# Editing a nanobody against ribonuclease HI

The target was ribonuclease HI from Bacteria candidate phyla.

Target sequence: MKIVINFDGGCKNNPGPAAFAFKISFKEEFFTGGGFFKNSTNNRAEWSGLLYALREVQNRFTLKDLEIEIYSDSELVVKQLKRIYRVKDLELKKIFNEVNEILSQVKSFKIEHIPREENKECHKLVEEIFKREGF

Starting nanobody, numbered sequentially along the chain: QVQLQESGGGLVQAGGSLRLSCKASGIIFRSYVMTWYRQAPGKERELVALIYADGVWLTVDSVKGRFTISRDNVQNTVYLEMNNLKPEDTAVYYCNADNPGRGLNYWGQGTQVTVSS

A model of the two together, with the target as the first chain:
Amino acid sequence: MKIVINFDGGCKNNPGPAAFAFKISFKEEFFTGGGFFKNSTNNRAEWSGLLYALREVQNRFTLKDLEIEIYSDSELVVKQLKRIYRVKDLELKKIFNEVNEILSQVKSFKIEHIPREENKECHKLVEEIFKREGF
Amino acid sequence: QVQLQESGGGLVQAGGSLRLSCKASGIIFRSYVMTWYRQAPGKERELVALIYADGVWLTVDSVKGRFTISRDNVQNTVYLEMNNLKPEDTAVYYCNADNPGRGLNYWGQGTQVTVSS
Repeated sequence: MKIVINFDGGCKNNPGPAAFAFKISFKEEFFTGGGFFKNSTNNRAEWSGLLYALREVQNRFTLKDLEIEIYSDSELVVKQLKRIYRVKDLELKKIFNEVNEILSQVKSFKIEHIPREENKECHKLVEEIFKREGF
Repeated sequence: QVQLQESGGGLVQAGGSLRLSCKASGIIFRSYVMTWYRQAPGKERELVALIYADGVWLTVDSVKGRFTISRDNVQNTVYLEMNNLKPEDTAVYYCNADNPGRGLNYWGQGTQVTVSS
């Protein structure tokens, strides 16, 4: 079964208040979700968008049957996930390790960089989350 | 004794708003995933929205942009703010508390939401 994940994250004052959002698409349906952290970074927020999307996929589907497509408009996140860039931050390394543990169990996955204009829905969700939290 | 008490349902015209509440007692609320389900007459119960203990949430496609789930871990209450209501939102809405790490799951008795055209 094919799963498509889009995600994004942002942070005010970096470090500072942070929000992340994700969209999980499958069979003509989708879920959207997100979260807010009182103090984080841009990079950790973006990675959190991916982590929580994959956790939700793991909770709802049998991983070994899944073909997952992952799209990000952050070159940094894509290069970190492809192991072109090293992940040195200790908190980010915990997220990286869990993401890779989940992805190691799927039938197949791919990770692609996309233009910002192709990720507008996640950007809009992040802004809506900041507004709800009063930022 | 565990109790989940829904409130805030009622009759509303299409385009209107309601806020559902579910007050929990007898559990350590902050250790539970809180979920809203709904069941229309003759239909299966379906997921609407959930919120994890750490505040991460999700909603289904049919209510995206219209419904907002939130929780207050001090008042042991989960909320569902429903805006721009449609007749197809008519259902009994159920609160659920789940702690999968302990295998514990509880249901409220439900609150009726009726949206007239």

All structures and effects described here were predicted by computer and evaluated at the binding interface, not measured.

## T59->N

The nanobody's T59, in CDR2, made a backbone-to-backbone hydrogen bond with target T32. Replacing it with asparagine left predicted binding essentially unchanged, and the edit was dropped. N59 made the same bond, which does not involve the side chain.

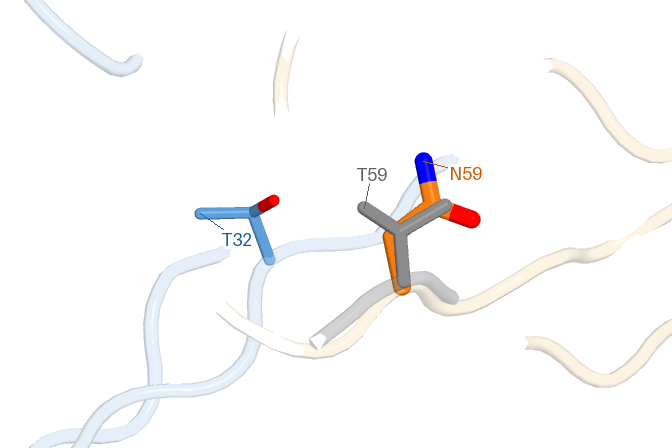
T59->N beside target T32, with the old side chain in gray, the new one in orange and the target in blue. These views use one predicted model apiece and draw its polar contacts as dashes; the text goes by what most predictions agree on, which may be fewer bonds.

## T59->V

The same threonine, paired with target T32, became valine. This candidate came out ahead in the prediction and became the parent sequence. The backbone bond persisted, so the contacts do not explain the gain. A branched, nonpolar side chain may better support the strand-like pairing.

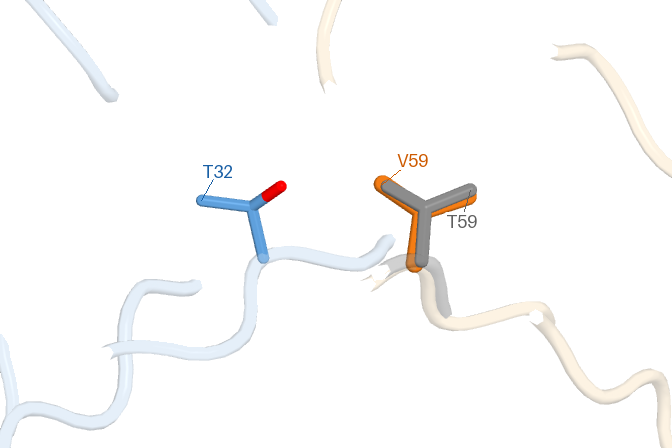
T59->V beside target T32.

## W57->F

W57, in CDR2, lay against target G33, G34, I129 and R132. It paired backbones with G34 and made a further hydrogen bond to that residue's backbone. Phenylalanine was predicted to improve binding and was carried forward.

F57 retained the backbone pairing and the packing on G33, G34 and I129, but gave up R132 and the extra bond. Elsewhere, nanobody D54 lost a hydrogen bond to target Y52, and nanobody L58 lost contact with target F22. Glycines leave a strand's surface exposed, and the smaller flat ring may fit that patch more comfortably.

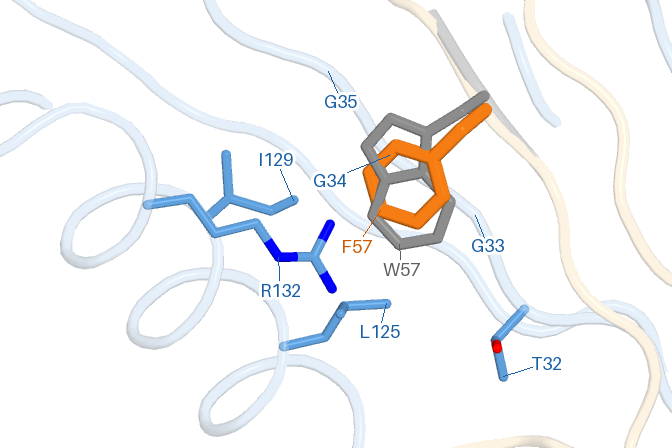
W57->F near target G33, G34, I129 and R132.

## L58->M

The neighboring L58 rested on target F31 and E56. With methionine there, the modelled interaction got weaker, so leucine stayed. M58 touched the same residues, and the nanobody's D54 even regained its bond to target Y52. The contacts offer no clear cause, though a flexible chain may fill the space less snugly than branched leucine.

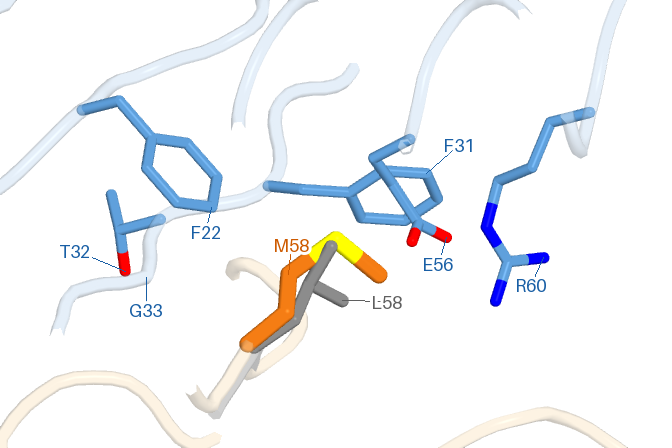
L58->M near target F22, F31 and E56.

## G55->P

G55, in CDR2, only grazed target G34. Proline was predicted to impair binding severely and was discarded. P55 brushed target G34 and G35, while the nanobody's framework residue L47 lost its packing on target F31. Proline's rigid ring probably restricts a turn that depends on glycine's freedom.

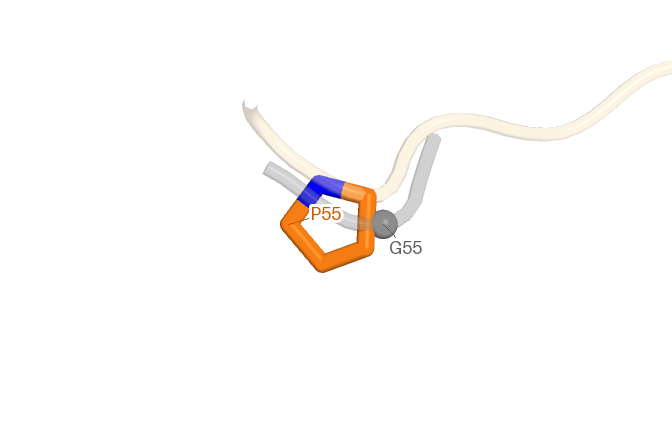
G55->P, with no target residue close enough to draw.

## F57->Y

Tyrosine added a hydroxyl to the nanobody's F57, the ring covering target G33, G34 and I129. The candidate was less likely to bind, by the model, and was set aside. Y57 kept that packing and the backbone bond to G34, and the bond from nanobody D54 to target Y52 returned. The hydroxyl found no partner, so it may have been a burden on this largely nonpolar patch.

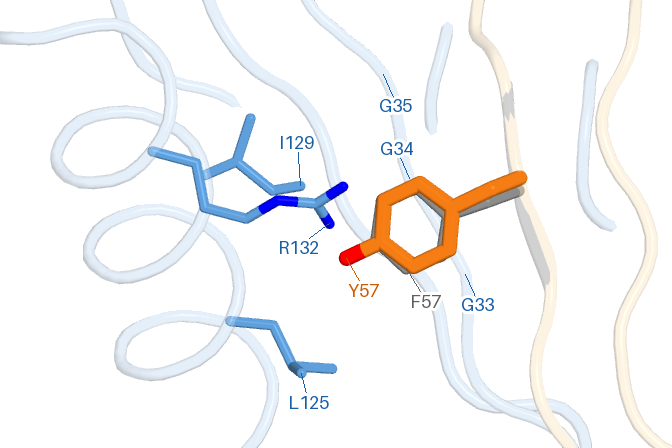
F57->Y near target G33, G34 and I129.

## L58->R

Arginine took the place of the nanobody's L58, which leaned on target F31 and E56. Predicted binding fell sharply, and the parent sequence stood. The model could not place this candidate reliably. Although target E56 offered an opposite charge, a long, charged side chain likely fits poorly beside the target's aromatic rings.

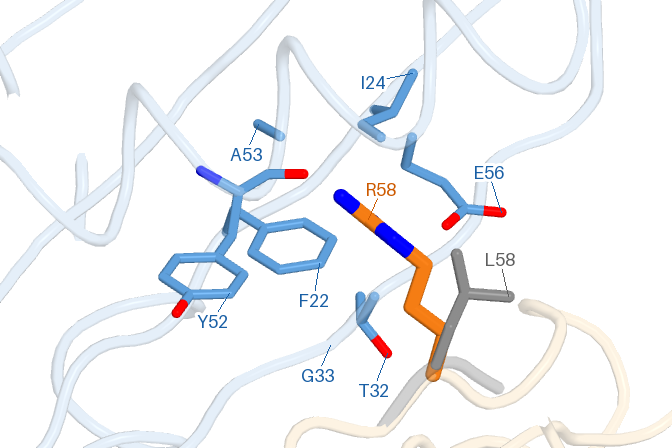
L58->R laid onto the parent sequence's pose, near target F22, I24, Y52 and E56.

## F57->L

The nanobody's F57, over target G33, G34 and I129, was changed to leucine. This candidate came out far behind in the prediction and was not kept. No dependable binding pose emerged, suggesting that being hydrophobic is not enough here and that the ring's flat face matters.

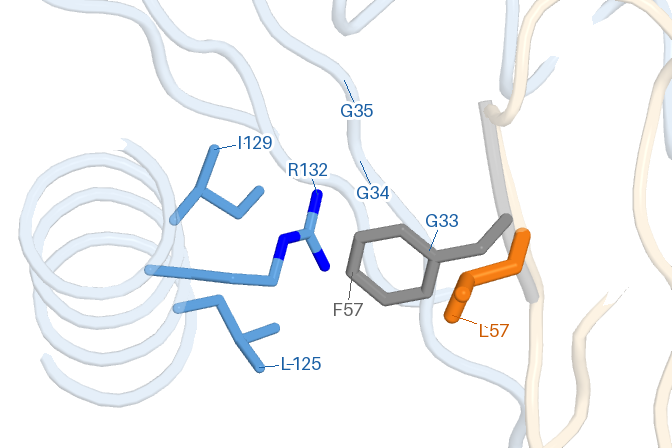
F57->L near target G33, G34 and I129.

## F57->H

Histidine offered a different ring at nanobody position 57, where phenylalanine met the target's glycines and I129. It was predicted to diminish binding greatly, so F57 remained. The pose was uncertain. Histidine is flat but smaller and more polar, and probably covers the patch poorly.

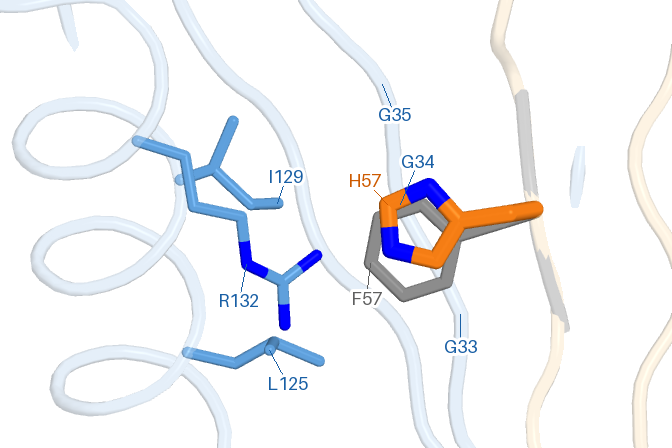
F57->H laid onto the parent sequence's pose, near target G33, G34 and I129.

## L58->P

Proline replaced L58, the nanobody's contact with target F31 and E56. The modelled interaction became much weaker, and the edit was abandoned. There was no trustworthy pose to inspect. Position 58 sits between residues that pair backbones with the target, so proline plausibly distorts that strand while also removing leucine's packing.

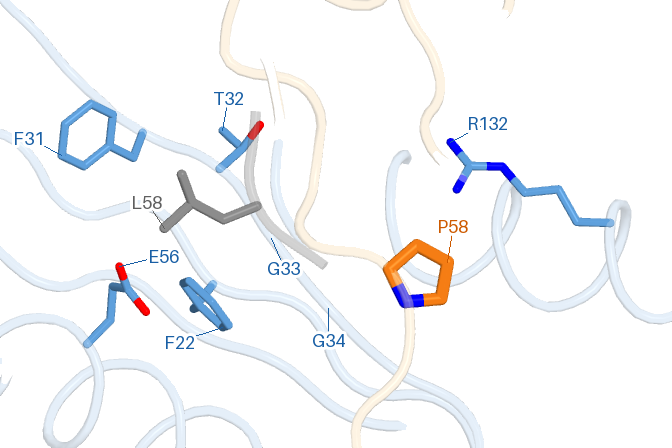
L58->P laid onto the parent sequence's pose, near target F31, T32, G33 and E56.

## D54->A

D54, in CDR2, made only light contact with target Y52 in the parent sequence. Alanine was predicted to impair binding, so aspartate stayed. A54 had no consistent contact with the target. Aspartate's hydrogen bond to that tyrosine came and went among candidates, and it may still contribute, or the side chain may help shape the loop.

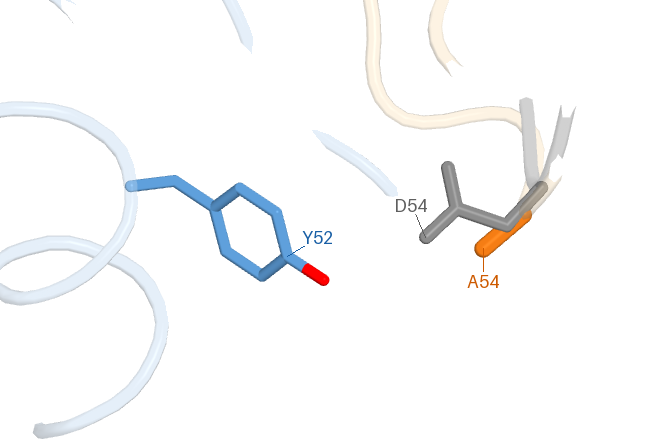
D54->A beside target Y52.

## L50->I

The nanobody's L50, in CDR2, just reached target E56. Its isomer isoleucine made no appreciable difference to predicted binding and was not adopted. I50 skimmed target E56 and R60, contacts perhaps too slight for the change in branching to matter.

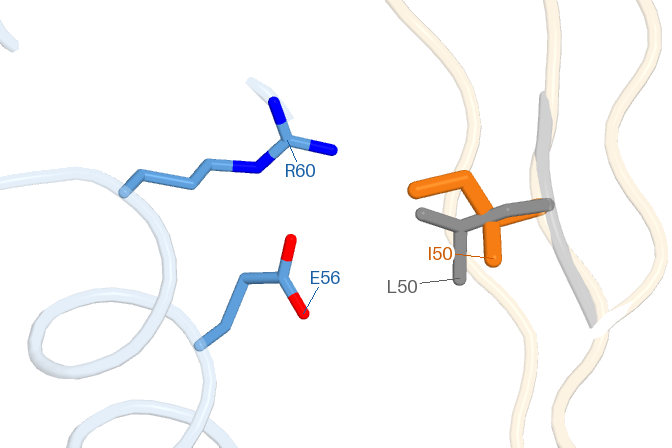
L50->I near target E56 and R60.

## F57->I

Isoleucine was also tried in place of the nanobody's F57, on target G33, G34 and I129. By the model, this candidate was far less likely to bind, and the parent sequence was retained. It lacked a convincing pose. Like leucine, isoleucine presumably cannot lie flat across the glycines.

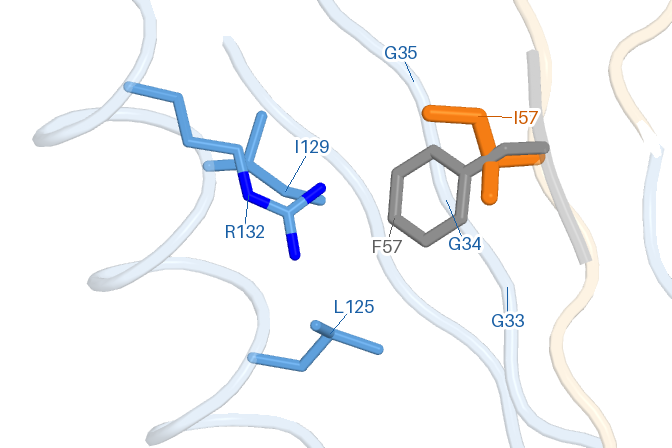
F57->I laid onto the parent sequence's pose, near target G33, G34 and I129.

## V56->L

V56, in CDR2, nestled against target F20 and Y52. Enlarging it to leucine brought a steep drop in predicted binding, so valine stayed. The model settled on no clear pose. The space between these aromatic residues may be too tight for a longer side chain.

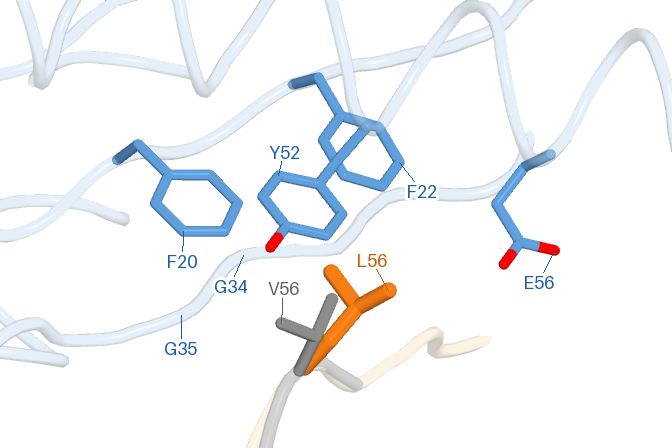
V56->L near target F20, F22 and Y52.

## Y52->E

The nanobody's own Y52, in CDR2, formed a hydrogen bond with target E56. Glutamate came out well behind in the prediction and was left out. E52 put a negative charge close to the negative E56, and nanobody L47 lost its contact with target F31. Trading a hydrogen bond for repulsion is the likely cause.

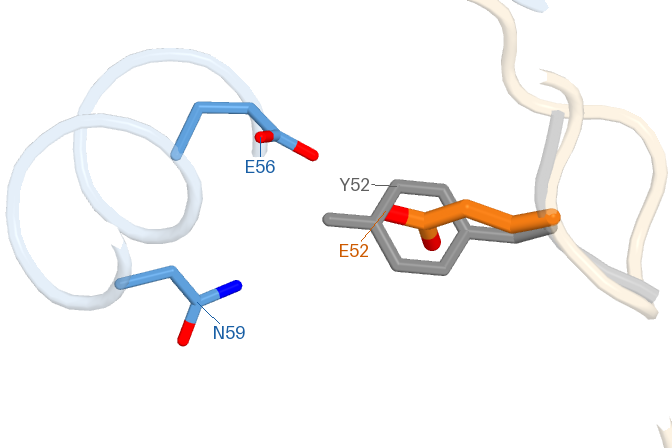
Y52->E near target E56 and N59.

## P100->R

P100, in CDR3, had no lasting contact with the target. Arginine was predicted to boost binding substantially and was kept.

R100 formed a salt bridge with target E56, and both packed against and hydrogen-bonded to target N59. Other nanobody residues gained packing too: L47 on target R60, L50 on target E56, and Y52 on target Y52. These additions apparently outweighed having the positive target R60 close to the new arginine.

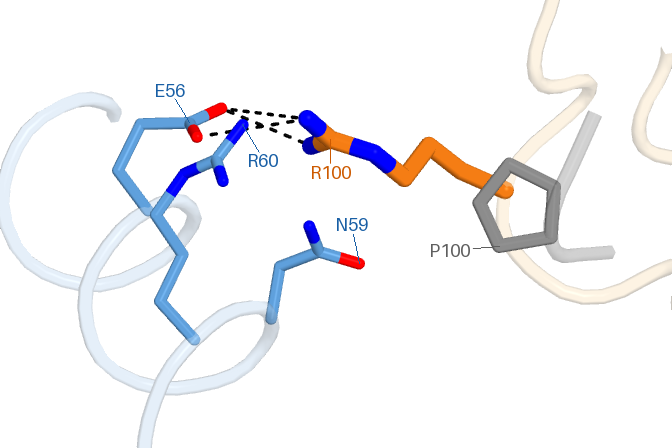
P100->R near target E56, N59 and R60, with the earlier nanobody laid onto the new pose.

## The final design

The best design combined W57->F/T59->V/P100->R. It came out far ahead of the starting nanobody in the prediction, with a confidently modelled interface.

Final sequence: QVQLQESGGGLVQAGGSLRLSCKASGIIFRSYVMTWYRQAPGKERELVALIYADGVFLVVDSVKGRFTISRDNVQNTVYLEMNNLKPEDTAVYYCNADNRGRGLNYWGQGTQVTVSS

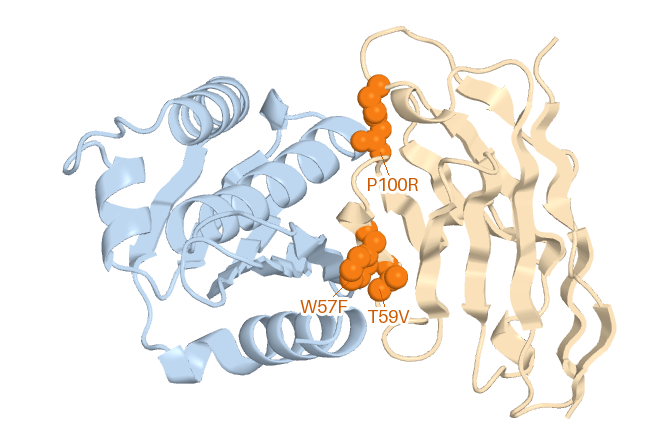
The final complex, with the target in pale blue, the nanobody in pale orange and the edited side chains as orange spheres.

## What this target wants

The predictions favor a binder that pairs with the target's strand, with nanobody F57, V59 and D61 bonding through their backbones to target G34, T32 and F30. Along that stretch they prefer compact valine at nanobody position 56, phenylalanine over the glycines at 57, leucine against the aromatic residues at 58 and valine at 59. Nanobody G55 and D54 are best left in the preceding turn.

On the adjacent helix, the predictions favor partners for target E56: a hydrogen-bond donor at nanobody position 52 and a long, positive side chain at 100 that also reaches target N59. Framework contacts, not tested by edits, complete the modelled interface: nanobody Y37 and L47 meet target R60, V60 rests on target F31, and K64 forms a salt bridge with target E121.

In the nanobody, the predictions argue against proline at 55 or 58, a longer side chain at 56, aliphatic or more polar replacements for F57, methionine or arginine at 58, and a negative charge facing target E56.